The binder covers a patch of helices and loops on the HTH gntR-type domain-containing protein of Dethiosulfatarculus sandiegensis. Nonpolar side chains near the target's C-terminus form much of this surface, with polar and charged groups alongside. Every structure and binding effect described here is computed, not measured.

Target sequence: MKKPSLTERAYEEIKKRIIHFQLKPGTRLKLDELAQALGMSQTPIREALNKLEQEQLVERPAKKGFTVKALTIQEIEDIYDFRIALEVLAAEQAARRITSKDLDKLETIQRRIPQKQAQGEKNEVLRLSQEFHAVIMNASGNQLLAETGQRLLERIWMLQNINLLTSDHLTDAHREHSTIVEALRKRDPEKVSTLMRQHLILAKKFIVARLNNQDDFLSTFIYGSDFGTI

The starting binder has 80 residues in three helices: SEEERRRRARELIREILELMEELIRDPNWPDDEEGQRKFEEAMELLAELLKVLGMSPEERRERVEDFRPNLWVFLAARQR

Predicted structure:
């Protein structure tokens, strides 16, 4: 395997900083500052930012230059609608095609999520939850679907700070995933499709409700603390 | 008193919500110094809210900093 080029290194490092919230949505990405921080000239930085813009993790609004993509509520709704279309089809196809190896992968994910949640490892819970969806999309046998769906998951990664999700929501989502695994094990395409659709509709409703109500958002901060034990 | 504490908390919540609305309407945030100052003021008011609600200094600092990226994402999603 060849050593990654400067552009590839810049792309991976900048993408990592966006995903881990070190480069925040809506902020400007200044070529000179990034070049200095990464120890590179501006050329590979610009090339990496162009690639990130093509992937819609970066945007270039007029008069601002490169900025970290900030999703609007409408864009989030549109991404979830597209996820529903892709992942329901993927679940249907996966019910016919999924291997025992892929089912073992899903079962391992389902066992590990409550363990990581109990350890307070929020980022790992989110990674495993996204991996669950990726395994099903790959098991569909439709490579274009899987690649497209992966890009959608990456675009919403910045919304997946665990603090926008309550413990009750995470528990409900995990239970919904378990019913999907059981339907996949029974190779029931119509059941899997129905369960995946219901799951994603609920996920969409949850995130949109959180983002549309300032009181609900702020109350998550207040009641998500154990302040009643003071 | 418990009523005085609740009244103060409601006042802090109102102030935080006003700052959030101002930030949502600021076409230059997060790139302007005034917007950055308002964001930090909202974070300070959140810390004061937790103090009024009786949270310890260590718990307040941890909770506020854990919440910081979430407030940012919320504001960015609501901005036009």
């Amino acid at each position: 395997m060849k050593k990654p080029s400067l552009t590839e290194r810049a792309y991976e490092e900048i993408k990592k900083r966006i995903i881990h919230f070190q480069l925040k949505p809506g902020t400007r990405l200044k070529l000179d500052e990034l070049a200095q921080a990464l120890g590179m000239s501006q050329t590979p930085i610009r090339e990496a930012l162009n690639k990130l813009e093509q992937e819609q993790l970066v945007e270039r609004p007029a008069k601002k230059g490169f900025t970290v993509k900030a999703l609007t509520i409408q864009e989030i709704e549109d991404i979830y609608d597209f996820r529903i279309a892709l992942e329901v089809l993927a679940a249907e196809q996966a019910a016919r095609r999924i291997t025992s190896k892929d089912l073992d992968k899903l079962e391992t994910i389902q066992r590990r999520i409550p363990q990581k949640q109990a350890q307070g490892e929020k980022n790992e819970v989110l990674r495993l939850s996204q991996e669950f969806h990726a395994v099903i999309m790959n098991a569909s046998g439709n490579q274009l679907l899987a690649e497209t769906g992966q890009r959608l998951l990456e675009r919403i990664w910045m919304l997946q700070n665990i603090n926008l999700l309550t413990s009750d929501h995470l528990t409900d989502a995990h239970r919904e995933h378990s019913t999907i695994v059981e339907a996949l094990r029974k190779r029931d395409p119509e059941k899997v499709s129905t369960l995946m659709r219901q799951h994603l509709i609920l996920a969409k409703k949850f995130i949109v409700a959180r983002l549309n109500n300032q009181d609900d958002f702020l109350s998550t901060f207040i009641y998500g603390s154990d302040f009643g034990t003071i | 008193s418990e009523e005085e504490r609740r009244r103060r908390a409601r006042e802090l919540i109102r102030e935080i919500l006003e700052l959030m609305e101002e930030l949502i309407r600021d076409p230059n945030w997060p790139d302007d110094e005034e917007g950055q100052r308002k964001f930090e003021e909202a974070m300070e008011l959140l810390a004061e809210l937790l103090k009024v609600l009786g949270m310890s200094p260590e718990e307040r600092r941890e909770r506020v900093e854990d919440f910081r990226p979430n407030l940012w994402v919320f504001l960015a999603a609501r901005q036009r």

Each candidate is made from, and compared with, the baseline, the best design so far. Substitutions are always in the binder.

Is a candidate with glutamine in place of Asp31 and phenylalanine in place of Leu53 predicted to be the better binder? Asp31, in a loop, forms salt bridges with target Arg28 and Lys64; Leu53, in helix 2, touches target Phe227.

Prediction: No, comparable, so the baseline stays. Gln31 trades the salt bridges for a hydrogen bond to the target's Gly26 backbone, and Phe53 meets target Ile222. Those bridges seem replaceable in this setting.

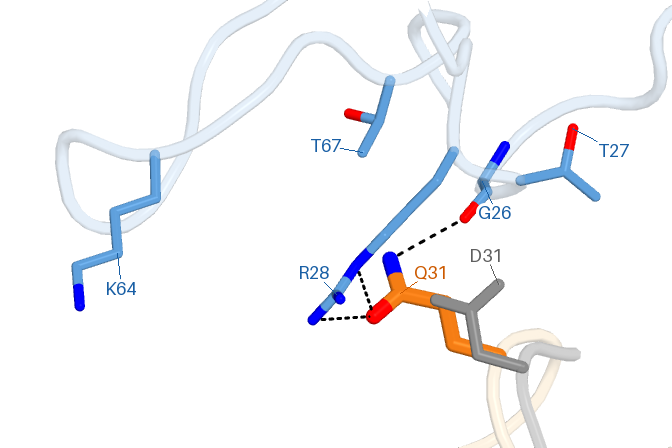
Glutamine (new, orange) in place of Asp31 (old, gray), with target Gly26, Arg28 and Lys64 (blue). The close-ups each come from a single predicted structure, whose polar contacts are dashed; the text follows the consensus of the predictions, so the two can differ.

What happens to affinity with isoleucine in place of Gly54, aspartate in place of Arg63, and serine in place of both Asn70 and Trp72? Loop residue Gly54 has no steady contact. In helix 3, Arg63 touches target Phe221 and Ser225, Asn70 target Asn163, Leu164 and Phe217, and Trp72 target Phe21, Lys24, Pro25 and Thr27.

Prediction: Computed affinity falls sharply, and the binder cannot be placed reliably. Reversing a charge and shrinking interface side chains may remove too much support.

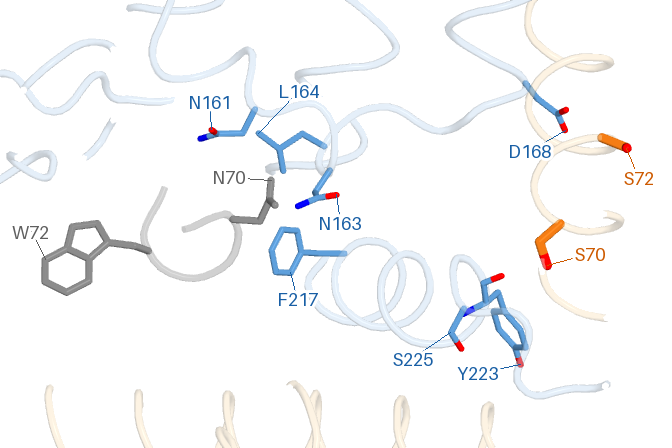
Serine in place of Asn70 and Trp72, overlaid on the baseline pose, with target Asn163, Leu164 and Phe217.

Is valine in place of Met20, with tyrosine in place of Leu71, harmful or helpful? Met20 in helix 1 and Leu71 in helix 3 both rest against target Phe217; Met20 also meets target Gln214.

Prediction: Harmful, apparently. Tyr71 still touches Phe217, but Val20 keeps only Gln214, perhaps because valine lacks methionine's reach.

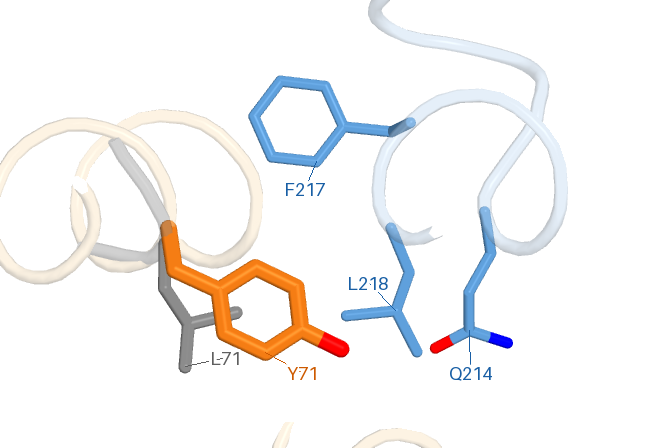
Tyrosine in place of Leu71, with target Gln214, Phe217 and Leu218.

Could you say whether glutamine in place of Pro30, leucine in place of Asn70, tyrosine in place of Trp72 and glycine in place of Ala76 favour binding? Loop residue Pro30 touches target Gly26 and Thr27. Asn70 and Trp72 hydrogen-bond to the target backbone at Leu164 and Pro25, respectively, while Ala76 in helix 3 only grazes the surface.

Prediction: Yes, favourable, and this becomes the baseline. Gln30 takes over the bond to Pro25, Tyr72 lies against target Lys24 and Pro25, and Leu70 meets target Asn161, Ile162 and Phe221. Burying leucine plausibly helps, though no substitution can be credited alone.

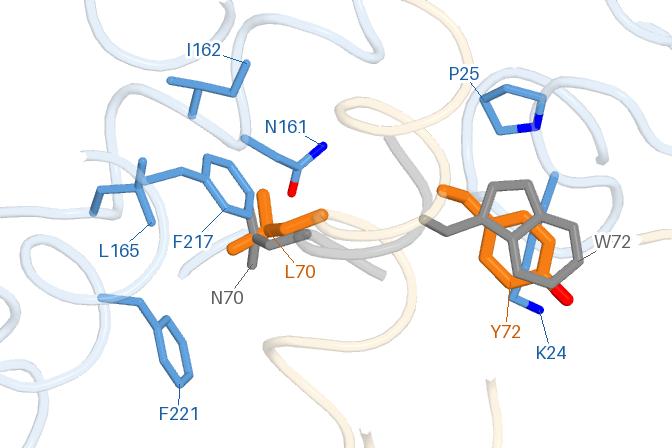
Leucine in place of Asn70 and tyrosine in place of Trp72, with target Lys24, Pro25, Ile162 and Phe221.

What's the likely effect of glutamate in place of Asp31, leucine in place of Glu62, isoleucine in place of Arg63 and valine in place of Arg80? Asp31 has its salt bridges, Glu62 in helix 3 brushes target Lys122, Arg63 hydrogen-bonds to target Phe221 and Ser225, and terminal Arg80 touches target Thr72.

Prediction: Likely a large loss in binding. Glu31 and Leu62 make no lasting contact, Val80 keeps Thr72, and Ile63 offers only packing, against target Phe221 and Phe227. The lost polar interactions may be responsible.

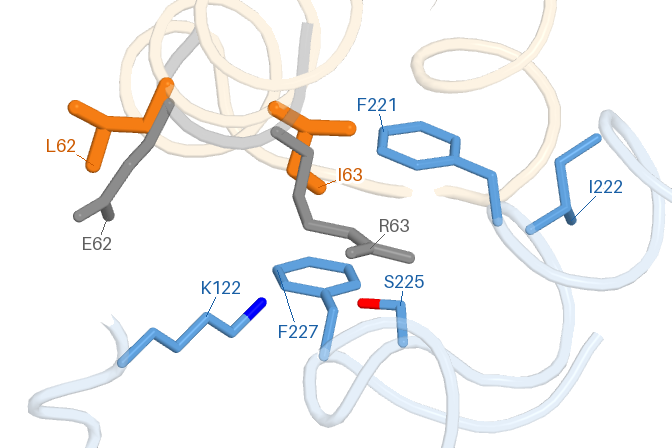
Isoleucine in place of Arg63 and leucine in place of Glu62, with target Lys122, Phe221 and Phe227.

Does glutamine in place of Leu70 give a better predicted binder? Leu70 sits against target Asn161, Ile162 and Phe221.

Prediction: No, far worse. Gln70 gains a hydrogen bond to the target's Asn163 backbone, but lies among target Ile162, Phe217 and Phe221. That bond probably cannot repay the cost of stripping water from an amide in such oily surroundings.

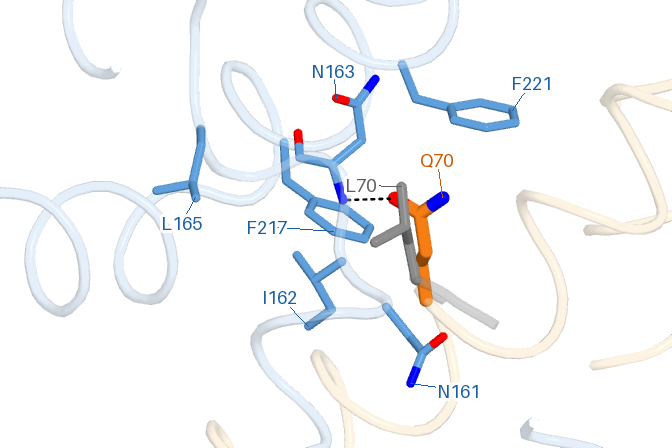
Glutamine in place of Leu70, with target Ile162, Asn163, Phe217 and Phe221.

What happens to affinity with leucine in place of Phe67? This helix 3 ring contacts target Phe217, Leu218 and Phe221.

Prediction: Modelled affinity falls. Leu67 retains only Phe221, suggesting that it takes a broader side chain to span this patch.

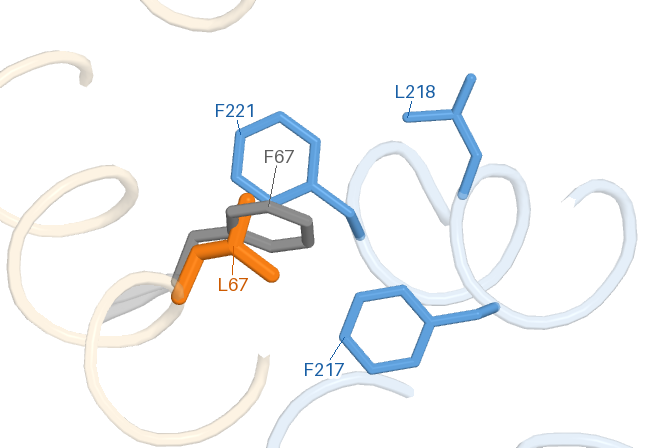
Leucine in place of Phe67, with target Phe217, Leu218 and Phe221.

Is asparagine in place of Asp26, with alanine in place of Met43, harmful or helpful? Neither Asp26, in a loop, nor Met43, in helix 2, steadily touches the target.

Prediction: Very helpful, apparently, and both enter the baseline. The new residues make no steady contact either, although binder Leu50, Leu53 and Met55 now reach target Ile222. The binder may settle differently, but the contacts do not explain so large a gain.

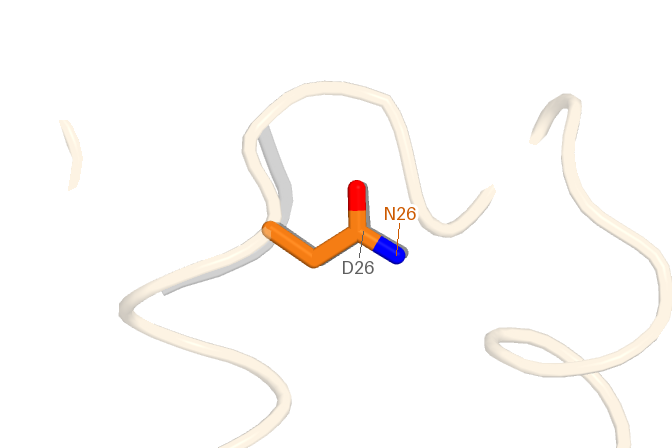
Asparagine in place of Asp26, with no target residue near enough to draw.

Would you call asparagine in place of Asp31, with isoleucine in place of Leu71, favourable? In this baseline Asp31 only skims target Arg28 and Lys64, as Leu71 does target Phe217.

Prediction: No, strongly unfavourable, and no dependable pose emerges. Losing a charge, or putting a beta-branched residue in a helix, could matter; such light contacts leave the cause unclear.

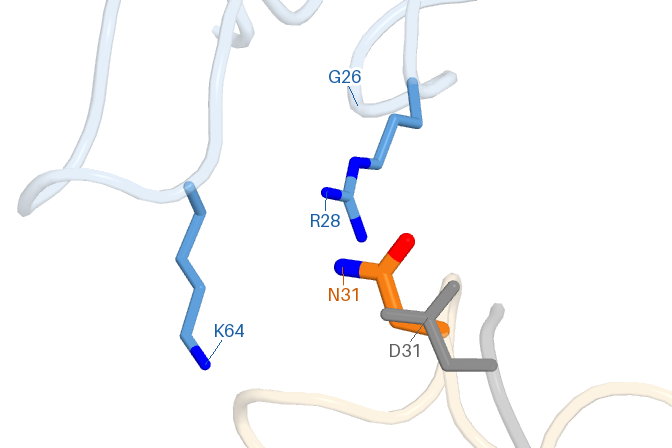
Asparagine in place of Asp31, with target Gly26, Arg28 and Lys64.

What's the likely effect of leucine in place of Ala77? Late in helix 3, Ala77 makes backbone-to-backbone hydrogen bonds with target Leu71 and Ile73, and nestles against target Ile73 and Leu211.

Prediction: Likely a large loss in binding, with no trustworthy placement of the binder. Where backbones approach this closely, there is probably no room for leucine.

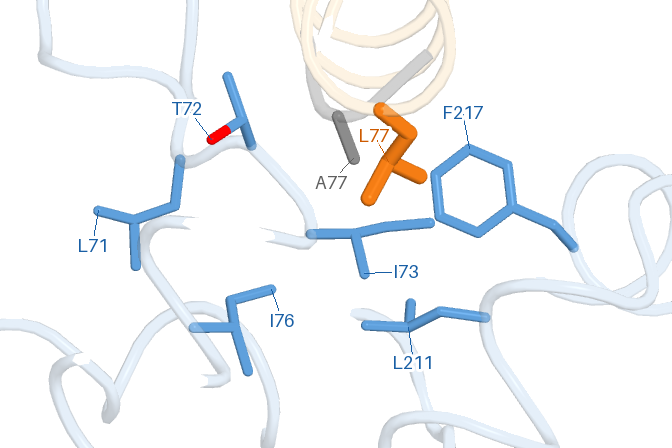
Leucine in place of Ala77, with target Leu71, Ile73 and Leu211.

Is the candidate with asparagine in place of Pro69 predicted to bind better? Pro69, in helix 3, leans on target Phe21.

Prediction: Yes, better, and it becomes the baseline. Asn69 keeps Phe21 and adds a hydrogen bond to target Lys24. That bond, impossible for proline's side chain, may explain the gain, as may relaxing the helix backbone.

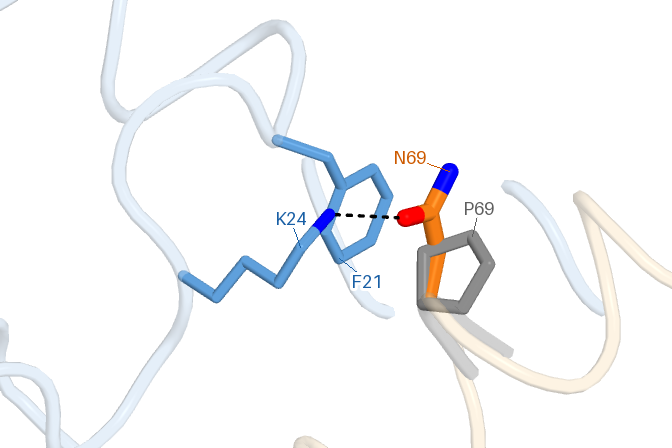
Asparagine in place of Pro69, with target Phe21 and Lys24.

How does affinity respond to arginine in place of Glu2, leucine in place of Ile13, and glutamate in place of both Met55 and Leu70? In helix 1, Glu2 lies near the like-charged target Asp226, and Ile13 touches target Leu218 and Phe227. Loop residue Met55 grazes target Phe221 and Ile222; Leu70 contacts target Asn161, Ile162, Phe217 and Phe221.

Prediction: Expected affinity falls. Arg2 removes the like-charge pairing, Leu13 keeps its partners, and Glu55 brushes target Ser225. Glu70 puts a charge among nonpolar groups, plausibly outweighing any benefit.

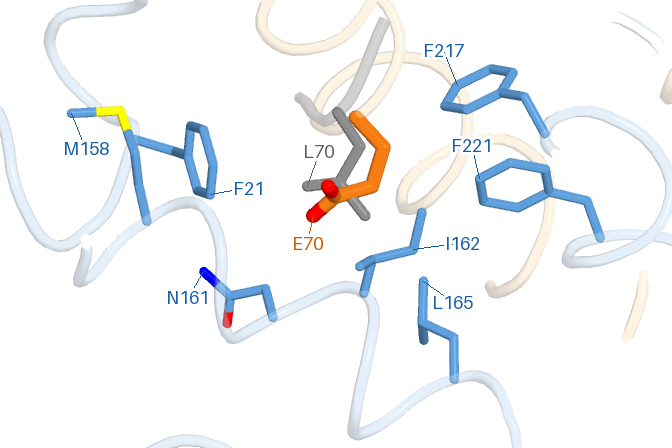
Glutamate in place of Leu70, with target Ile162, Phe217 and Phe221.

Is it harmful or helpful to put phenylalanine in place of Met20, arginine in place of Leu53, and leucine in place of both Asp66 and Gln79? Met20 touches target Gln214 and Phe217, and Leu53 target Ile222 and Ser225. Asp66, in helix 3, forms a salt bridge with target Lys122, while Gln79, in the tail, skims target Thr72.

Prediction: Harmful, apparently. Phe20 adds target Leu218, Arg53 shifts to target Gly228 and Ile230, Leu66 meets target Asn161 and Leu165, and Leu79 loses touch. The new contacts may not make up for the salt bridge and Leu53's packing.

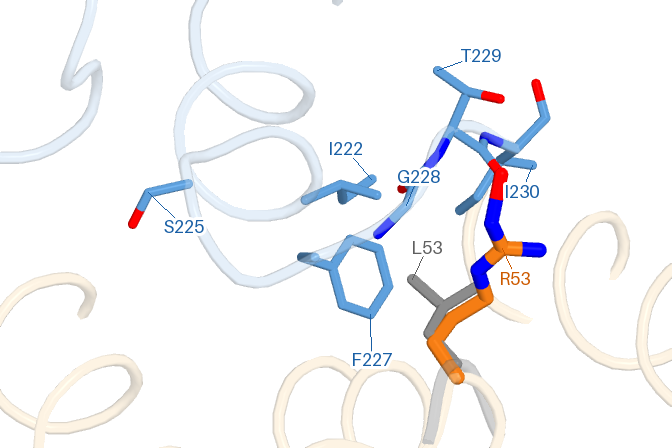
Arginine in place of Leu53, with target Ile222, Gly228 and Ile230.

Could you say whether leucine in place of Met55, with tyrosine in place of Arg63, is favourable? Met55 lightly touches target Phe221 and Ile222; Arg63 hydrogen-bonds to the target backbone at Phe221 and Tyr223.

Prediction: No, unfavourable. Leu55 has no steady partner, and Tyr63 merely brushes the residues arginine held. Arginine's flexible reach and hydrogen-bond donors probably suit those backbone carbonyls better.

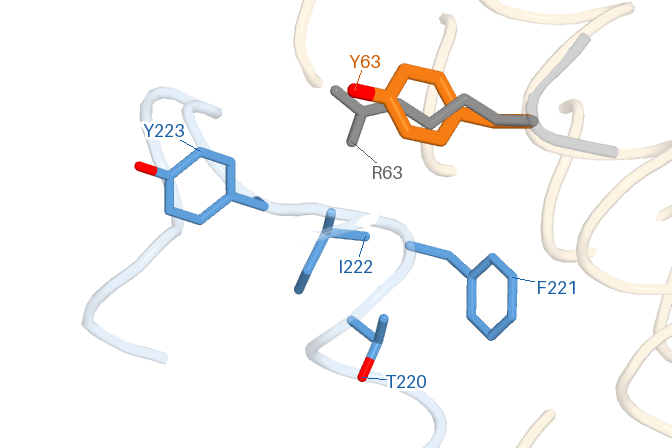
Tyrosine in place of Arg63, with target Phe221 and Tyr223.

What's the likely effect of methionine in place of both Ile16 and Leu46, and tryptophan in place of both Gln30 and Arg63? Ile16 in helix 1 touches target Leu218, Leu46 in helix 2 touches target Phe221, and Gln30 and Arg63 hydrogen-bond to the target backbone.

Prediction: Likely a large loss in binding. The methionines keep those partners, and Trp30 bonds to target Gly26 instead of Pro25. Trp63 lies against target Leu165, Phe221 and Gly224 without arginine's hydrogen bonds, one possible cause.

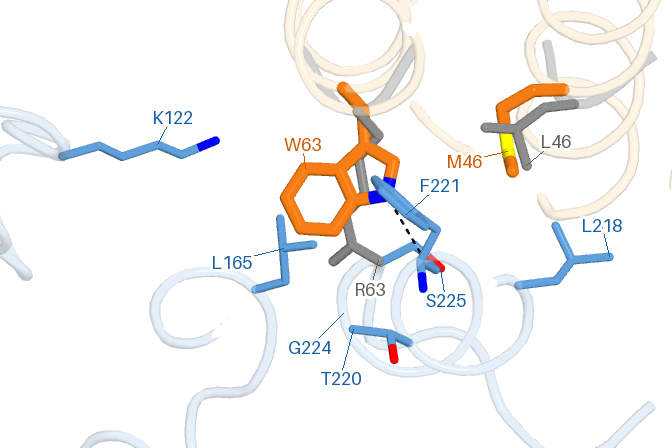
Tryptophan in place of Arg63 and methionine in place of Leu46, with target Leu165, Phe221 and Gly224.

Is a better binder predicted with tryptophan in place of both Leu46 and Arg63, isoleucine in place of Leu70 and phenylalanine in place of Leu71? Leu46, Arg63 and Leu70 all contact target Phe221, while binder Leu71 grazes target Phe217.

Prediction: No, far worse. Every new side chain finds nonpolar contact, but arginine's hydrogen bonds vanish, and binder Leu49 and Leu53 leave target Ile222. The added bulk may push helix 2 out of position.

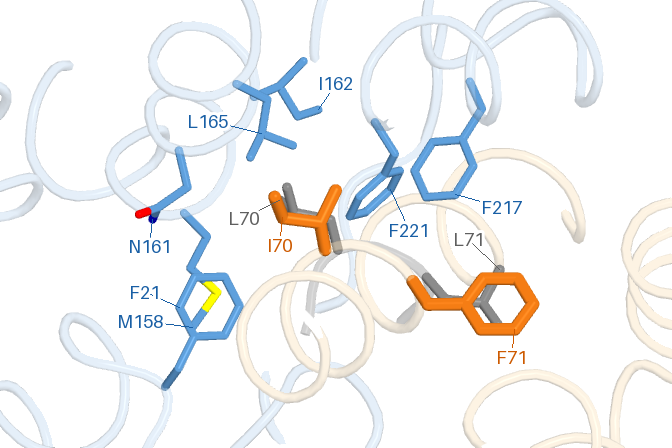
Isoleucine in place of Leu70 and phenylalanine in place of Leu71, with target Ile162, Phe217 and Phe221.

What happens to affinity with lysine in place of Arg10 and asparagine in place of Phe74? Arg10, in helix 1, has no steady contact; Phe74, in helix 3, lies against target Leu211, Asn213, Gln214 and Phe217.

Prediction: Computed affinity falls steeply. Lys10 reaches target Phe227, and Asn74 hydrogen-bonds to target Leu211 and Gln214 while still touching Phe217. These bonds seem a poor exchange for the ring's broad packing.

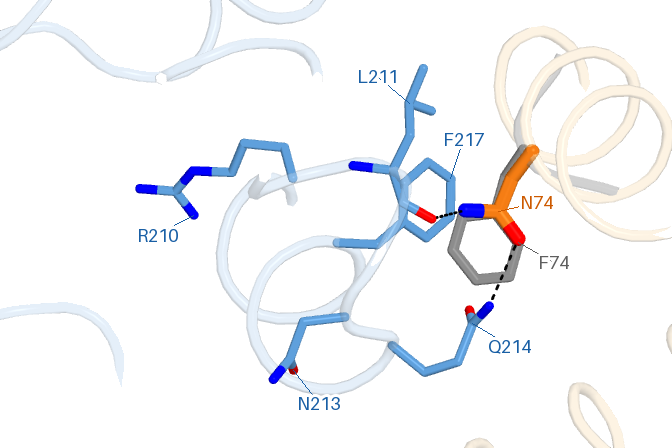
Asparagine in place of Phe74, with target Leu211, Gln214 and Phe217.

The best design overall, predicted to be far better than the start, carries forward Asn26, Gln30, Ala43, Asn69, Leu70, Tyr72 and Gly76: SEEERRRRARELIREILELMEELIRNPNWQDDEEGQRKFEEAAELLAELLKVLGMSPEERRERVEDFRNLLYVFLGARQR

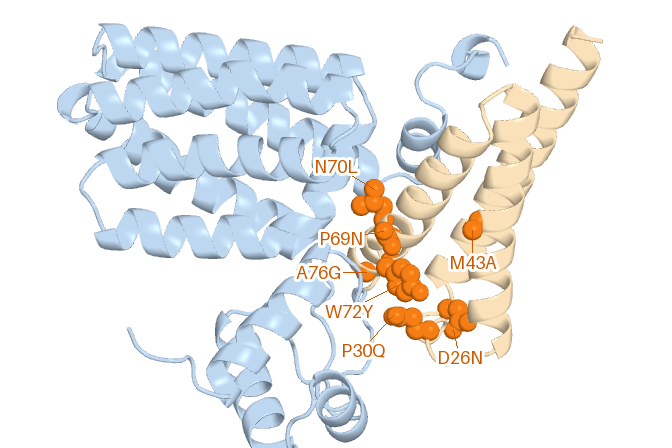
The whole final complex, target pale blue and binder pale orange, with side chains that differ from the start as orange spheres.

The predictions favour a nonpolar core over target Ile162, Leu211, Phe217, Leu218, Phe221 and Ile222. Binder helix 3 supplies Phe67 and Leu70, each supported by a single substitution, and Phe74, tested only in a pair. Binder Ile13, Ile16, Leu17 and Met20, with leucines at 46, 49, 50 and 53, extend that packing.

Around the core, they favour polar side chains with specific partners: Asn69 for target Lys24 and, less directly tested, Gln30 and Arg63 for the target backbone and Asp66 for target Lys122. Asp31 pairs with target Arg28 and Lys64, though glutamine is tolerated in one combination. Asn26 and Ala43 are favoured together without any steady contact, so positions outside the interface deserve attention too.

They disfavour polar residues at binder positions 70 and 74, a smaller side chain at 67, bulk at 77, and trading Arg63's hydrogen bonds for packing. An extra contact appears to help only when its chemistry and size fit the surroundings.